An arginine projects from a helix on the target, the C-terminal domain-containing protein of large ribosomal subunit protein bL12 from Actinomycetes. Around it lie lysines, a glutamate, several aliphatic side chains and a short loop containing glycines. The binder addressing this surface is an antibody Fv. All structures and binding outcomes here are computed predictions, and none comes from an experiment.

Target sequence: MEPMDDAELSQRLASIESKLDTILSYLGLSHPLPATDPRQMPEVMQHVQAGKKIQAIKVYRERTGFGLKAAKDAIDAAAARR

Starting design: VH: EVQLQQSGAELVRPGSSVKISCKGSGYEFTRYFMNWVKQRPGQGLEWIGQIALRINVINYNGKFKGKATLTADKSSSTAYMQLSSLTSEDSAVYFCASIRLSPPPEQAFWGQGTSVTVSS VL: DIVLTQSPASLTVSLGQRATISCRASESVSDGDLSDLHWYQQKPGQPPKLLIYRASNLASGIPARFSGSGSRTDFTLTINPVEADDVATYYCQQFYDSPFTFGGGTKLEIK

This is the structural model for those sequences.
């Protein structure tokens, strides 16, 4: 009984999430983004789209109060999903 | 003048609940993050959690999930912490703190503390 | 959880002397030039008061004899010169990763 490695787990989770989004779209439903998702924050996304990660992190933390580590991870994820 | 006024001392029985209030005045209440901190007698400080008041997001120390429940009423500039299923380990002074350490203006405002004593 | 270890646990100094308090993190609390490590002063019967934010920045209304330095895992609070009003316990806190932990505290006493 071998556990799935972290890379394989991440890929499978991403695939599941994509399939769920597709199903929700087909059903005419939208899954509202979490209140903490940078994509709901226009000023944050302005900086992400401009490639200004440091500024995006600062503005994101101003709104969420998240630690620097969590804020960096959220901004990196938002930048990757472009 | 900035003030964080906490509710008064509580003497309670084991197994009960208590709700502590923290009323802010003299500043923009929702621009800060409301934090709660525990301090047992003669001991250090322990972070319980915070509310990001602008977006109503709560982040708990996992140690206090199920013990503490954080809420806020923005219209009255008041934050609350409810402690449930009290035991002697919950006897402490509890502080609220309205904190913004990045970006400017960097400020931290602390309430006077609320003593909770759980006696059998 | 990031553990913050303060040393010494207590410190006795003479008026006018230099006091140095250390805070060591179990993992880095810095990203680039940002160090998410903060210092508080707590006097008996009072709430904590912010002294230093982001490792080295003096909080509003705090005398210049307080200063902070360090990065990543090793941070220092310096009080020079020490005055009678400085009798207190000093705490570091990190906001790098949740839970936002405190150090164990350092009691400062005047000889």
């Amino acid at each position: 009984m071998e556990p799935m490695d972290d890379a394989e787990l991440s890929q499978r989770l991403a695939s599941i999430e994509s399939k769920l989004d597709t199903i929700l779209s087909y059903l005419g439903l939208s899954h509202p983004l979490p209140a903490t998702d940078p994509r709901q924050m226009p000023e944050v996304m302005q900086h992400v789209q401009a490639g200004k990660k440091i500024q995006a992190i600062k503005v994101y933390r101003e709104r969420t109060g998240f630690g620097l580590k969590a804020a960096k991870d959220a901004i990196d994820a938002a930048a990757a999903r472009r | 003048e900035v003030q964080l006024q906490q509710s008064g001392a509580e003497l309670v029985r084991p197994g009960s609940s208590v709700k502590i209030s923290c009323k802010g005045s003299g500043y923009e209440f929702t621009r800060y993050f409301m934090n709660w901190v525990k301090q047992r007698p003669g001991q250090g400080l322990e972070w319980i959690g915070q509310i990001a008041l602008r977006i109503n997001v709560i982040n708990y120390n996992g140690k206090f999930k199920g013990k503490a429940t954080l809420t806020a009423d923005k219209s009255s500039s008041t934050a609350y912490m409810q402690l449930s299923s009290l035991t002697s380990e919950d006897s402490a002074v509890y502080f609220c703190a309205s904190i913004r350490l990045s970006p400017p203006p960097e400020q931290a405002f602390w309430g006077q503390g609320t003593s909770v004593t759980v006696s059998s | 959880d990031i553990v913050l270890t303060q040393s010494p646990a207590s410190l006795t100094v003479s008026l006018g002397q230099r006091a140095t308090i250390s805070c060591r993190a179990s993992e880095s609390v810095s990203d680039g030039d940002l160090s998410d490590l903060h210092w508080y002063q707590q006097k008996p019967g009072q709430p904590p008061k912010l002294l230093i934010y982001r490792a080295s920045n003096l909080a509003s209304g705090i005398p210049a004899r307080f200063s902070g330095s360090g990065s990543r895992t090793d941070f220092t609070l310096t009080i020079n010169p020490v005055e009678a009003d400085d009798v207190a316990t000093y705490y570091c806190q990190q906001f790098y990763d949740s839970p936002f932990t405190f150090g164990g505290g350092t009691k400062l006493e005047i000889k």

Residues are numbered sequentially along each chain, without an antibody numbering scheme. In the starting model, the arginine, target R61, forms a salt bridge with light-chain D36. The light-chain CDR-L3 loop runs along target G67, L68 and K69, while the heavy chain covers target E62 through G65 and reaches T36. Each design is made from, and compared with, the best so far, called the incumbent.

## Design 1: light-chain Y96L

With light-chain Y96L in place, the incumbent is predicted to remain the better binder. Light-chain Y96 rests against target L68 and K69 and forms backbone-to-backbone hydrogen bonds with them. The leucine variant cannot be placed reliably on the target, so its contacts are unknown. Leucine can offer the same backbone groups, which suggests that the tyrosine side chain itself contributes. The mutation is discarded.

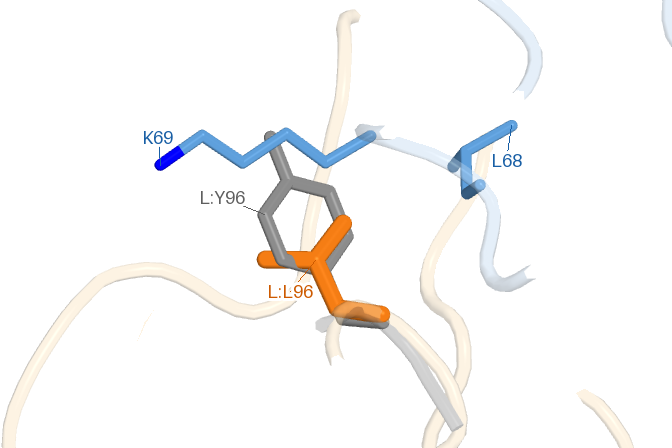
Light-chain Y96L beside target L68 and K69, with the old side chain in gray, the new one in orange and target residues in blue. Here and below, any dashes link polar atoms that lie close in one sampled model; some don't hold up in repeat predictions, and the text doesn't count them.

## Design 2: light-chain D31S

Swapped into the incumbent, light-chain D31S makes little difference to predicted binding. The aspartate, in CDR-L1, touches target L68 and K72, whereas serine touches only L68. Although a carboxylate near a lysine looks useful, the model shows no salt bridge between them, and the charge appears to contribute little. The incumbent stays.

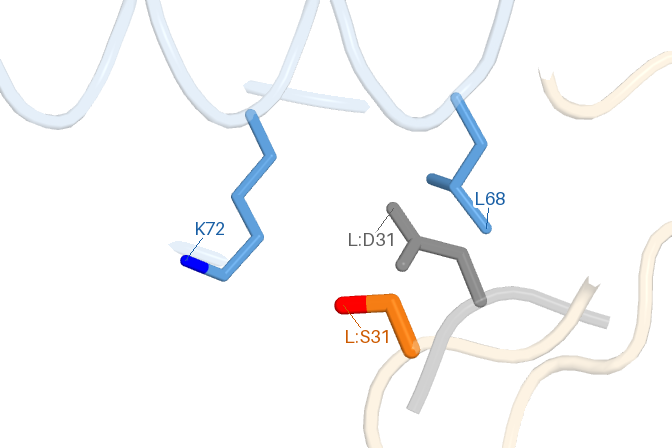
Light-chain D31S with target L68 and K72.

## Design 3: light-chain D31Y

Grafting light-chain D31Y onto the incumbent improves its predicted grip on the target. Tyrosine keeps the aspartate's contacts with target L68 and K72, extends to K53, I54 and I57, and forms a hydrogen bond with K53. Light-chain D36 also comes into contact with target L68.

An aromatic ring can cover aliphatic residues and the hydrocarbon stems of lysines while presenting a hydroxyl to a polar partner. The gain probably comes from filling a patch that aspartate and serine are too short to span. This design becomes the incumbent.

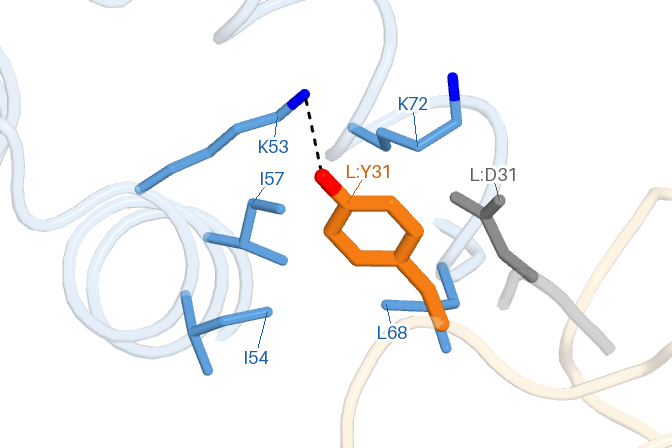
Light-chain D31Y with target K53, I54, I57, L68 and K72.

## Design 4: light-chain Y96A

Light-chain Y96A is predicted to be unfavorable for binding. Alanine preserves the backbone hydrogen bonds to target L68 and K69 and still touches L68, but the side-chain packing against K69 disappears. Light-chain D36 also loses touch with target L68, and a new salt bridge from light-chain E27 to target K69 evidently does not compensate. Together with the leucine result, this suggests that backbone pairing needs the support of the ring. Tyrosine is retained.

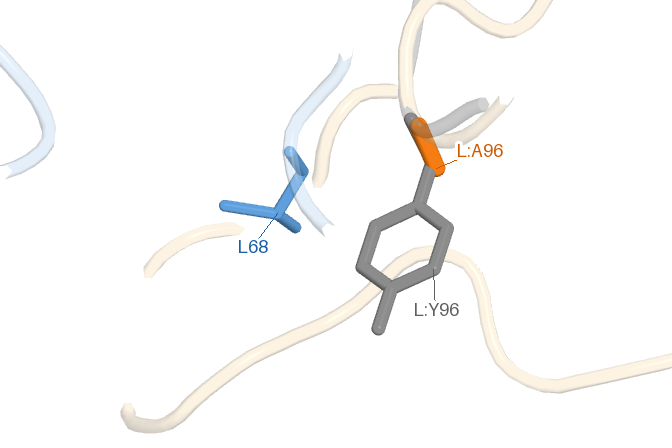
Light-chain Y96A near target L68, with the old binder superimposed on the new pose.

## Design 5: heavy-chain L101N

The predicted effect of heavy-chain L101N on binding is roughly neutral. This CDR-H3 leucine has no persistent contact with the target, and asparagine only grazes target R61 and G65. Contact with target E62 passes from heavy-chain P103 to heavy-chain S102. The loop seems to exchange one modest contact for another, and the incumbent stands.

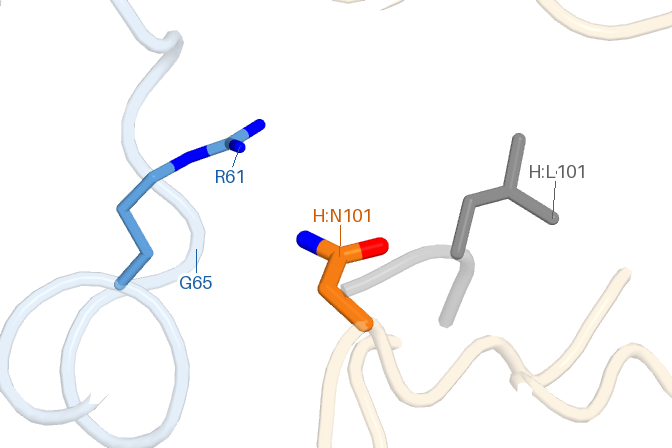
Heavy-chain L101N with target R61 and G65.

## Design 6: light-chain Y96R

After light-chain Y96R, the predicted affinity is much lower. The model finds no dependable binding arrangement to replace the one in which tyrosine lies against target L68 and K69. A positive charge near target K69 and K72 could be repelled, adding to the cost of losing the ring, although there are no new contacts with which to check this. The mutation is dropped.

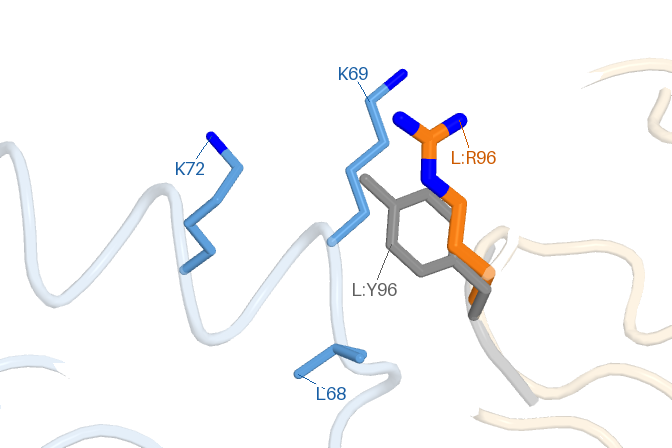
Light-chain Y96R with target L68, K69 and K72, the variant superimposed on the earlier design's pose.

## Design 7: heavy-chain S102W/P103H, light-chain D33W

If heavy-chain S102W/P103H and light-chain D33W go ahead together, the incumbent is expected to remain the stronger binder. Heavy-chain W102 lies against target R61, which serine only brushed, and heavy-chain H103 keeps the proline's contact with target E62. Light-chain W33 reaches target I54 from a position that had no lasting contact, and heavy-chain I55 picks up target R63.

These added contacts do not explain the decline. Bulky rings or the loss of proline might disturb the loops, but no single mutation can be blamed. None is carried forward.

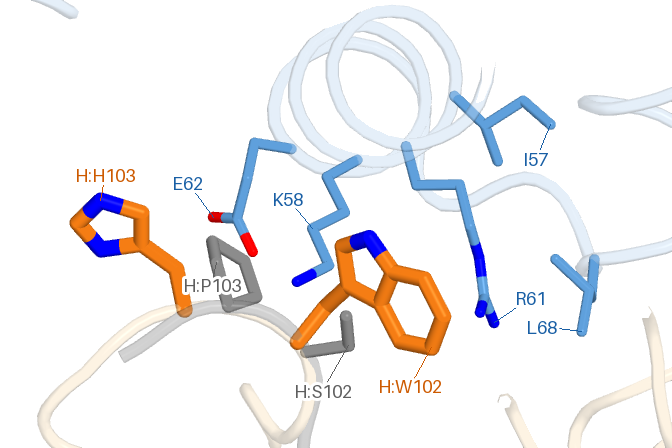
Heavy-chain S102W/P103H with target I57, K58, R61, E62 and L68, the old binder superimposed on the new pose.

## Design 8: light-chain D36T

Introduced into the incumbent, light-chain D36T severely impairs predicted binding. The aspartate forms a salt bridge with target R61 and touches L68, while the threonine variant yields no trustworthy pose. In this background, the mutation removes the arginine's only salt-bridge partner on the binder, a plausible cause of the loss. The branched shape of threonine may also fit poorly. Aspartate stays.

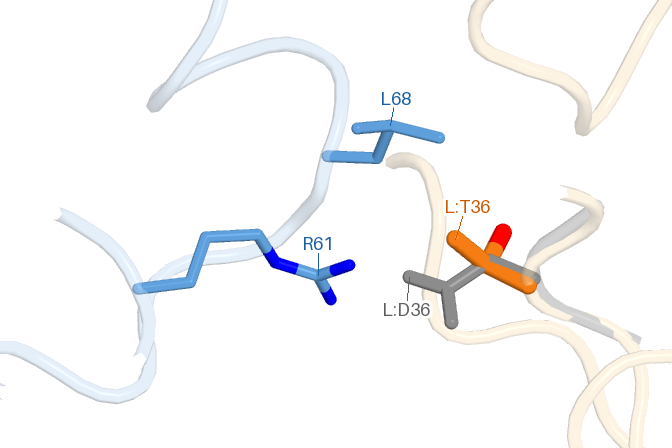
Light-chain D36T with target R61 and L68, the variant superimposed on the earlier design's pose.

## Design 9: light-chain F95D

Adding light-chain F95D to the incumbent tightens its modelled hold on the target. In the incumbent, this CDR-L3 phenylalanine engages the target only through a backbone hydrogen bond with L68. Aspartate trades that for a salt bridge and a backbone hydrogen bond to target R61. Light-chain D36 now bonds to the backbone of target L68, heavy-chain L101 meets target R61, and heavy-chain S102 replaces P103 against target E62.

The broad guanidinium group of arginine can serve several acceptors at once, so another carboxylate beside it is the likely source of the gain. This design becomes the incumbent.

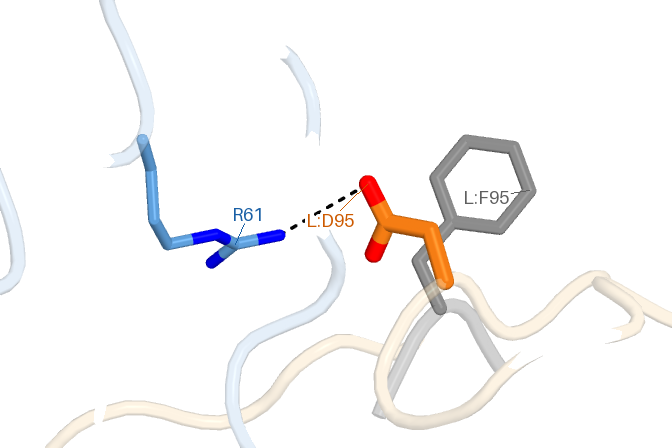
Light-chain F95D with target R61.

## Design 10: light-chain Y31K

Light-chain Y31K is computed to be strongly unfavorable for binding. Lysine still touches target L68 and K72, but gives up the tyrosine's hydrogen bond to K53 and its packing against K53, I54 and I57. Light-chain L34 also loses target I54. The new positive charge sits close to target K72, so repulsion probably compounds the loss of covered surface. Tyrosine is kept.

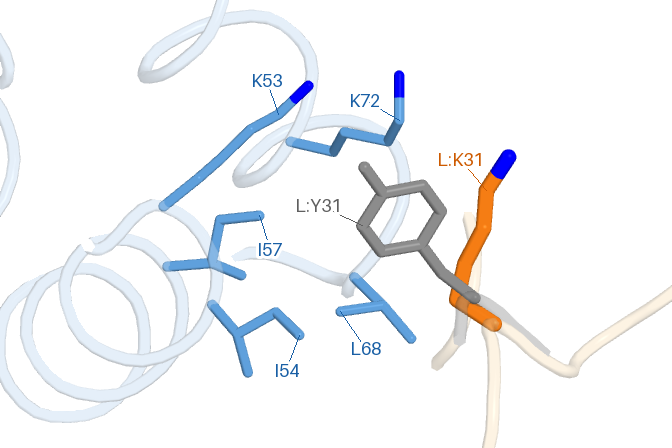
Light-chain Y31K with target K53, I54, I57, L68 and K72.

## Design 11: light-chain L34E

The effect of light-chain L34E on computed binding is about neutral. The CDR-L1 leucine contacts target I54, K58 and L68, whereas glutamate makes no lasting contact, even with the lysine. Light-chain Y31 loses its interactions with target K53, and light-chain D36 loses its bond to the target L68 backbone. The contacts do not explain why so little changes overall, but the position appears tolerant. The incumbent remains.

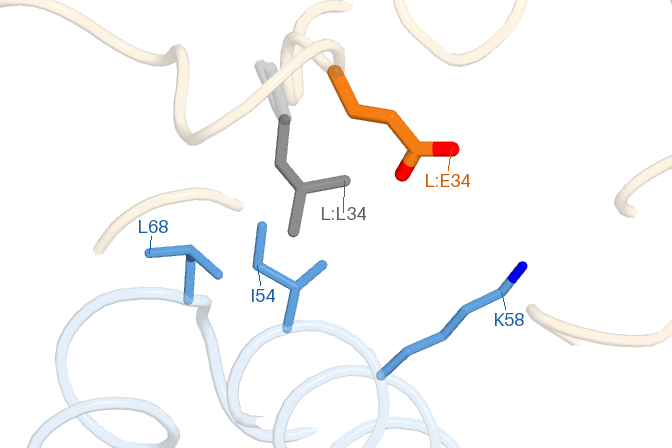
Light-chain L34E with target I54, K58 and L68.

## Design 12: light-chain L34M

After light-chain L34M, the expected affinity is about the same. Methionine lies against target I54, K58 and L68, just as leucine does. One medium-sized hydrophobic side chain replaces another with no evident advantage, and the mutation is not adopted here.

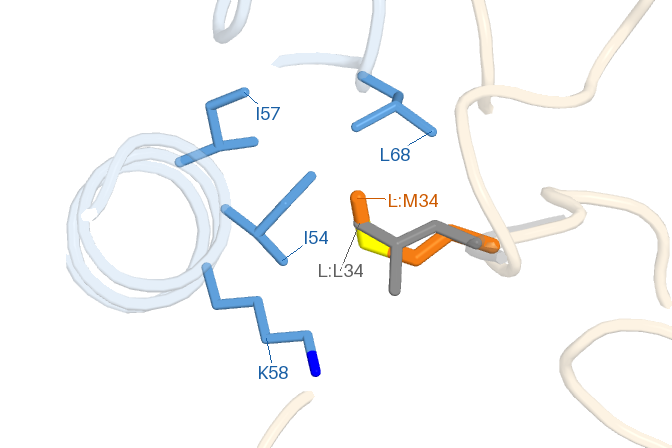
Light-chain L34M with target I54, I57, K58 and L68.

## Design 13: heavy-chain F33L

With heavy-chain F33L, the incumbent is predicted to be outperformed as a binder. The CDR-H1 phenylalanine spans target E62, R63, T64 and G65, while leucine touches only G65. Around it, heavy-chain R54 and I55 gain contact with target R63, and heavy-chain N59 forms a hydrogen bond to the target T64 backbone. There are losses too: heavy-chain Q50 and light-chain D36 give up their bonds to the backbones of target G65 and L68, respectively, and heavy-chain S102 leaves target E62.

The smaller side chain may let CDR-H2 settle more favorably against the end of the target helix. A residue can thus touch less of the target while the interface as a whole improves. This design becomes the incumbent.

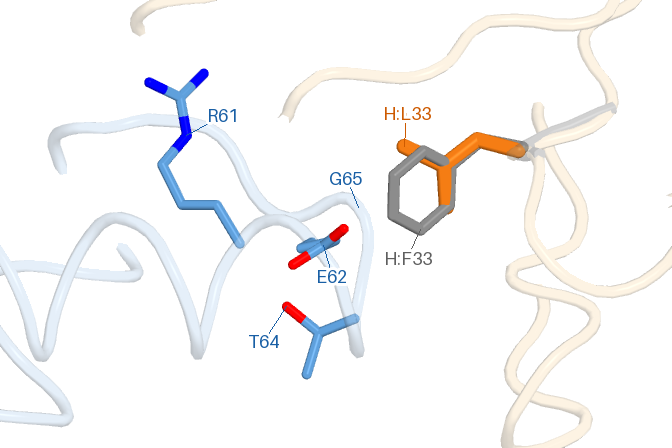
Heavy-chain F33L with target R61, E62, T64 and G65, the old binder superimposed on the new pose.

## Design 14: heavy-chain Q50H

Substituted into the incumbent, heavy-chain Q50H leaves predicted binding essentially unaltered. Both side chains lie against target G65 from CDR-H2, and histidine adds a hydrogen bond to its backbone. That bond may merely repay the cost of removing water from the polar groups involved. Glutamine is retained.

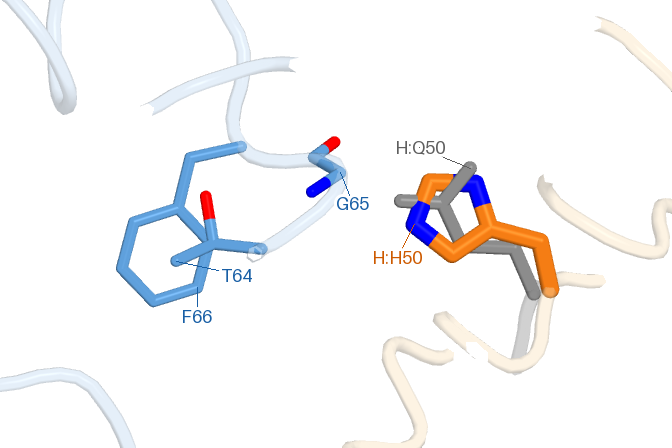
Heavy-chain Q50H with target T64, G65 and F66.

## Design 15: heavy-chain L101T, light-chain L34M/D36A

Grafting heavy-chain L101T and light-chain L34M/D36A onto the incumbent strengthens its predicted grip. Heavy-chain T101 only skims target R61 and E62, where leucine lay against R61. Light-chain M34 keeps target I54 and L68 and adds K58. Light-chain A36 retains target L68 but gives up the salt bridge to R61. Elsewhere, heavy-chain R54 forms a salt bridge with target E62, heavy-chain S102 returns to E62, and heavy-chain I55 leaves target R63.

Removing light-chain D36 was costly in design 8, but light-chain D95 is now available to pair with target R61, and alanine is smaller than threonine. Either difference could matter. Light-chain L34M was neutral alone in an earlier background, and the gain cannot be assigned to any one mutation. All three enter the new incumbent.

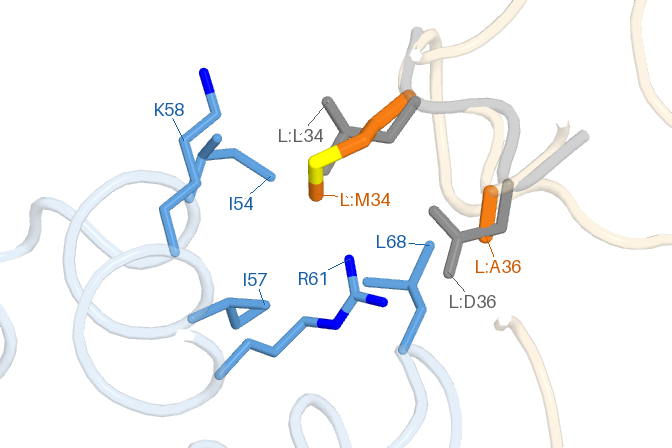
Light-chain L34M/D36A with target I54, I57, K58, R61 and L68.

## Design 16: heavy-chain E28T/R54Q, light-chain S35H

Heavy-chain E28T/R54Q with light-chain S35H has no appreciable effect on predicted binding. Heavy-chain position 28 and light-chain position 35 make no persistent target contact before or after. Heavy-chain R54 forms a salt bridge with target E62 but also lies against the like-charged target R63. Glutamine replaces both interactions with a hydrogen bond to R63, so lost attraction and relieved repulsion may cancel. Light-chain M34 shifts from target K58 to I57. The incumbent is kept.

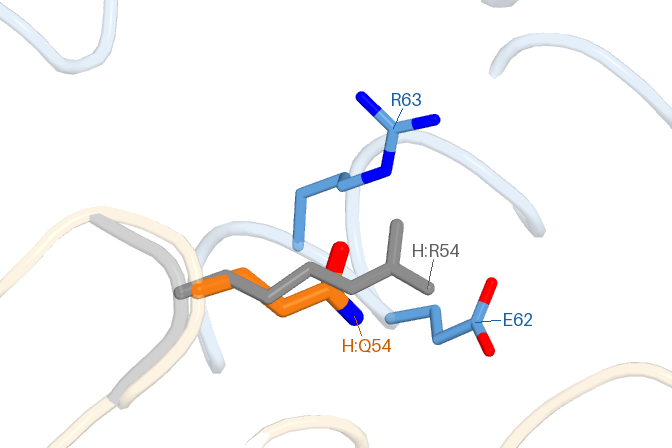
Heavy-chain R54Q with target E62 and R63.

## The resulting binder

The best overall is design 15, which carries heavy-chain F33L/L101T and light-chain D31Y/L34M/D36A/F95D. It is predicted to bind far better than the starting design, and its interface is modelled with confidence.

Final design: VH: EVQLQQSGAELVRPGSSVKISCKGSGYEFTRYLMNWVKQRPGQGLEWIGQIALRINVINYNGKFKGKATLTADKSSSTAYMQLSSLTSEDSAVYFCASIRTSPPPEQAFWGQGTSVTVSS VL: DIVLTQSPASLTVSLGQRATISCRASESVSYGDMSALHWYQQKPGQPPKLLIYRASNLASGIPARFSGSGSRTDFTLTINPVEADDVATYYCQQDYDSPFTFGGGTKLEIK

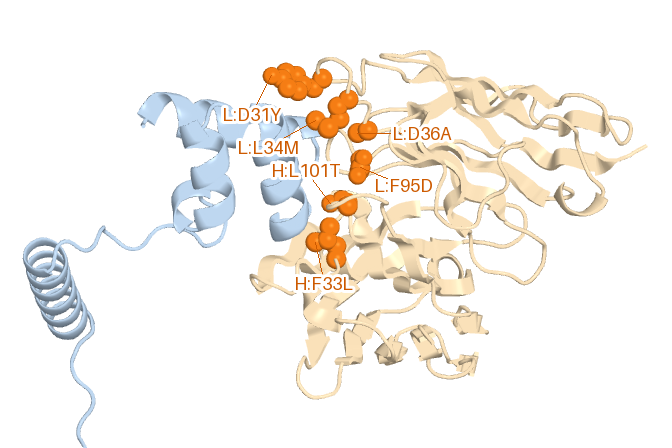
The whole final complex, with the target in pale blue, the binder in pale orange and side chains that differ from the start as orange spheres.

## What the target wants

The predictions favor a carboxylate beside target R61, supplied by light-chain D95, and with that in place a small alanine is accepted at light-chain 36. They favor tyrosine at light-chain 31, covering target I54, I57 and L68 and bonding to K53. They also favor tyrosine at light-chain 96, where backbone pairing and side-chain packing together hold target L68 and K69, while light-chain D97 meets the charge of K69.

Over target G65, leucine is preferred to phenylalanine at heavy-chain 33. In the final model, heavy-chain N59 bonds to the target T64 backbone and heavy-chain R31 and R54 pair with target E62, although R54 appears replaceable. Light-chain 34 and heavy-chain 50 and 101 tolerate the alternatives tried.

The predictions disfavor positive side chains at light-chain 31 and 96, near the target's lysines, as well as replacing the ring at light-chain 96 with an aliphatic group or leaving target R61 without an acidic partner. They also caution against loading CDR-H3 and CDR-L1 together with bulky rings simply to add contact.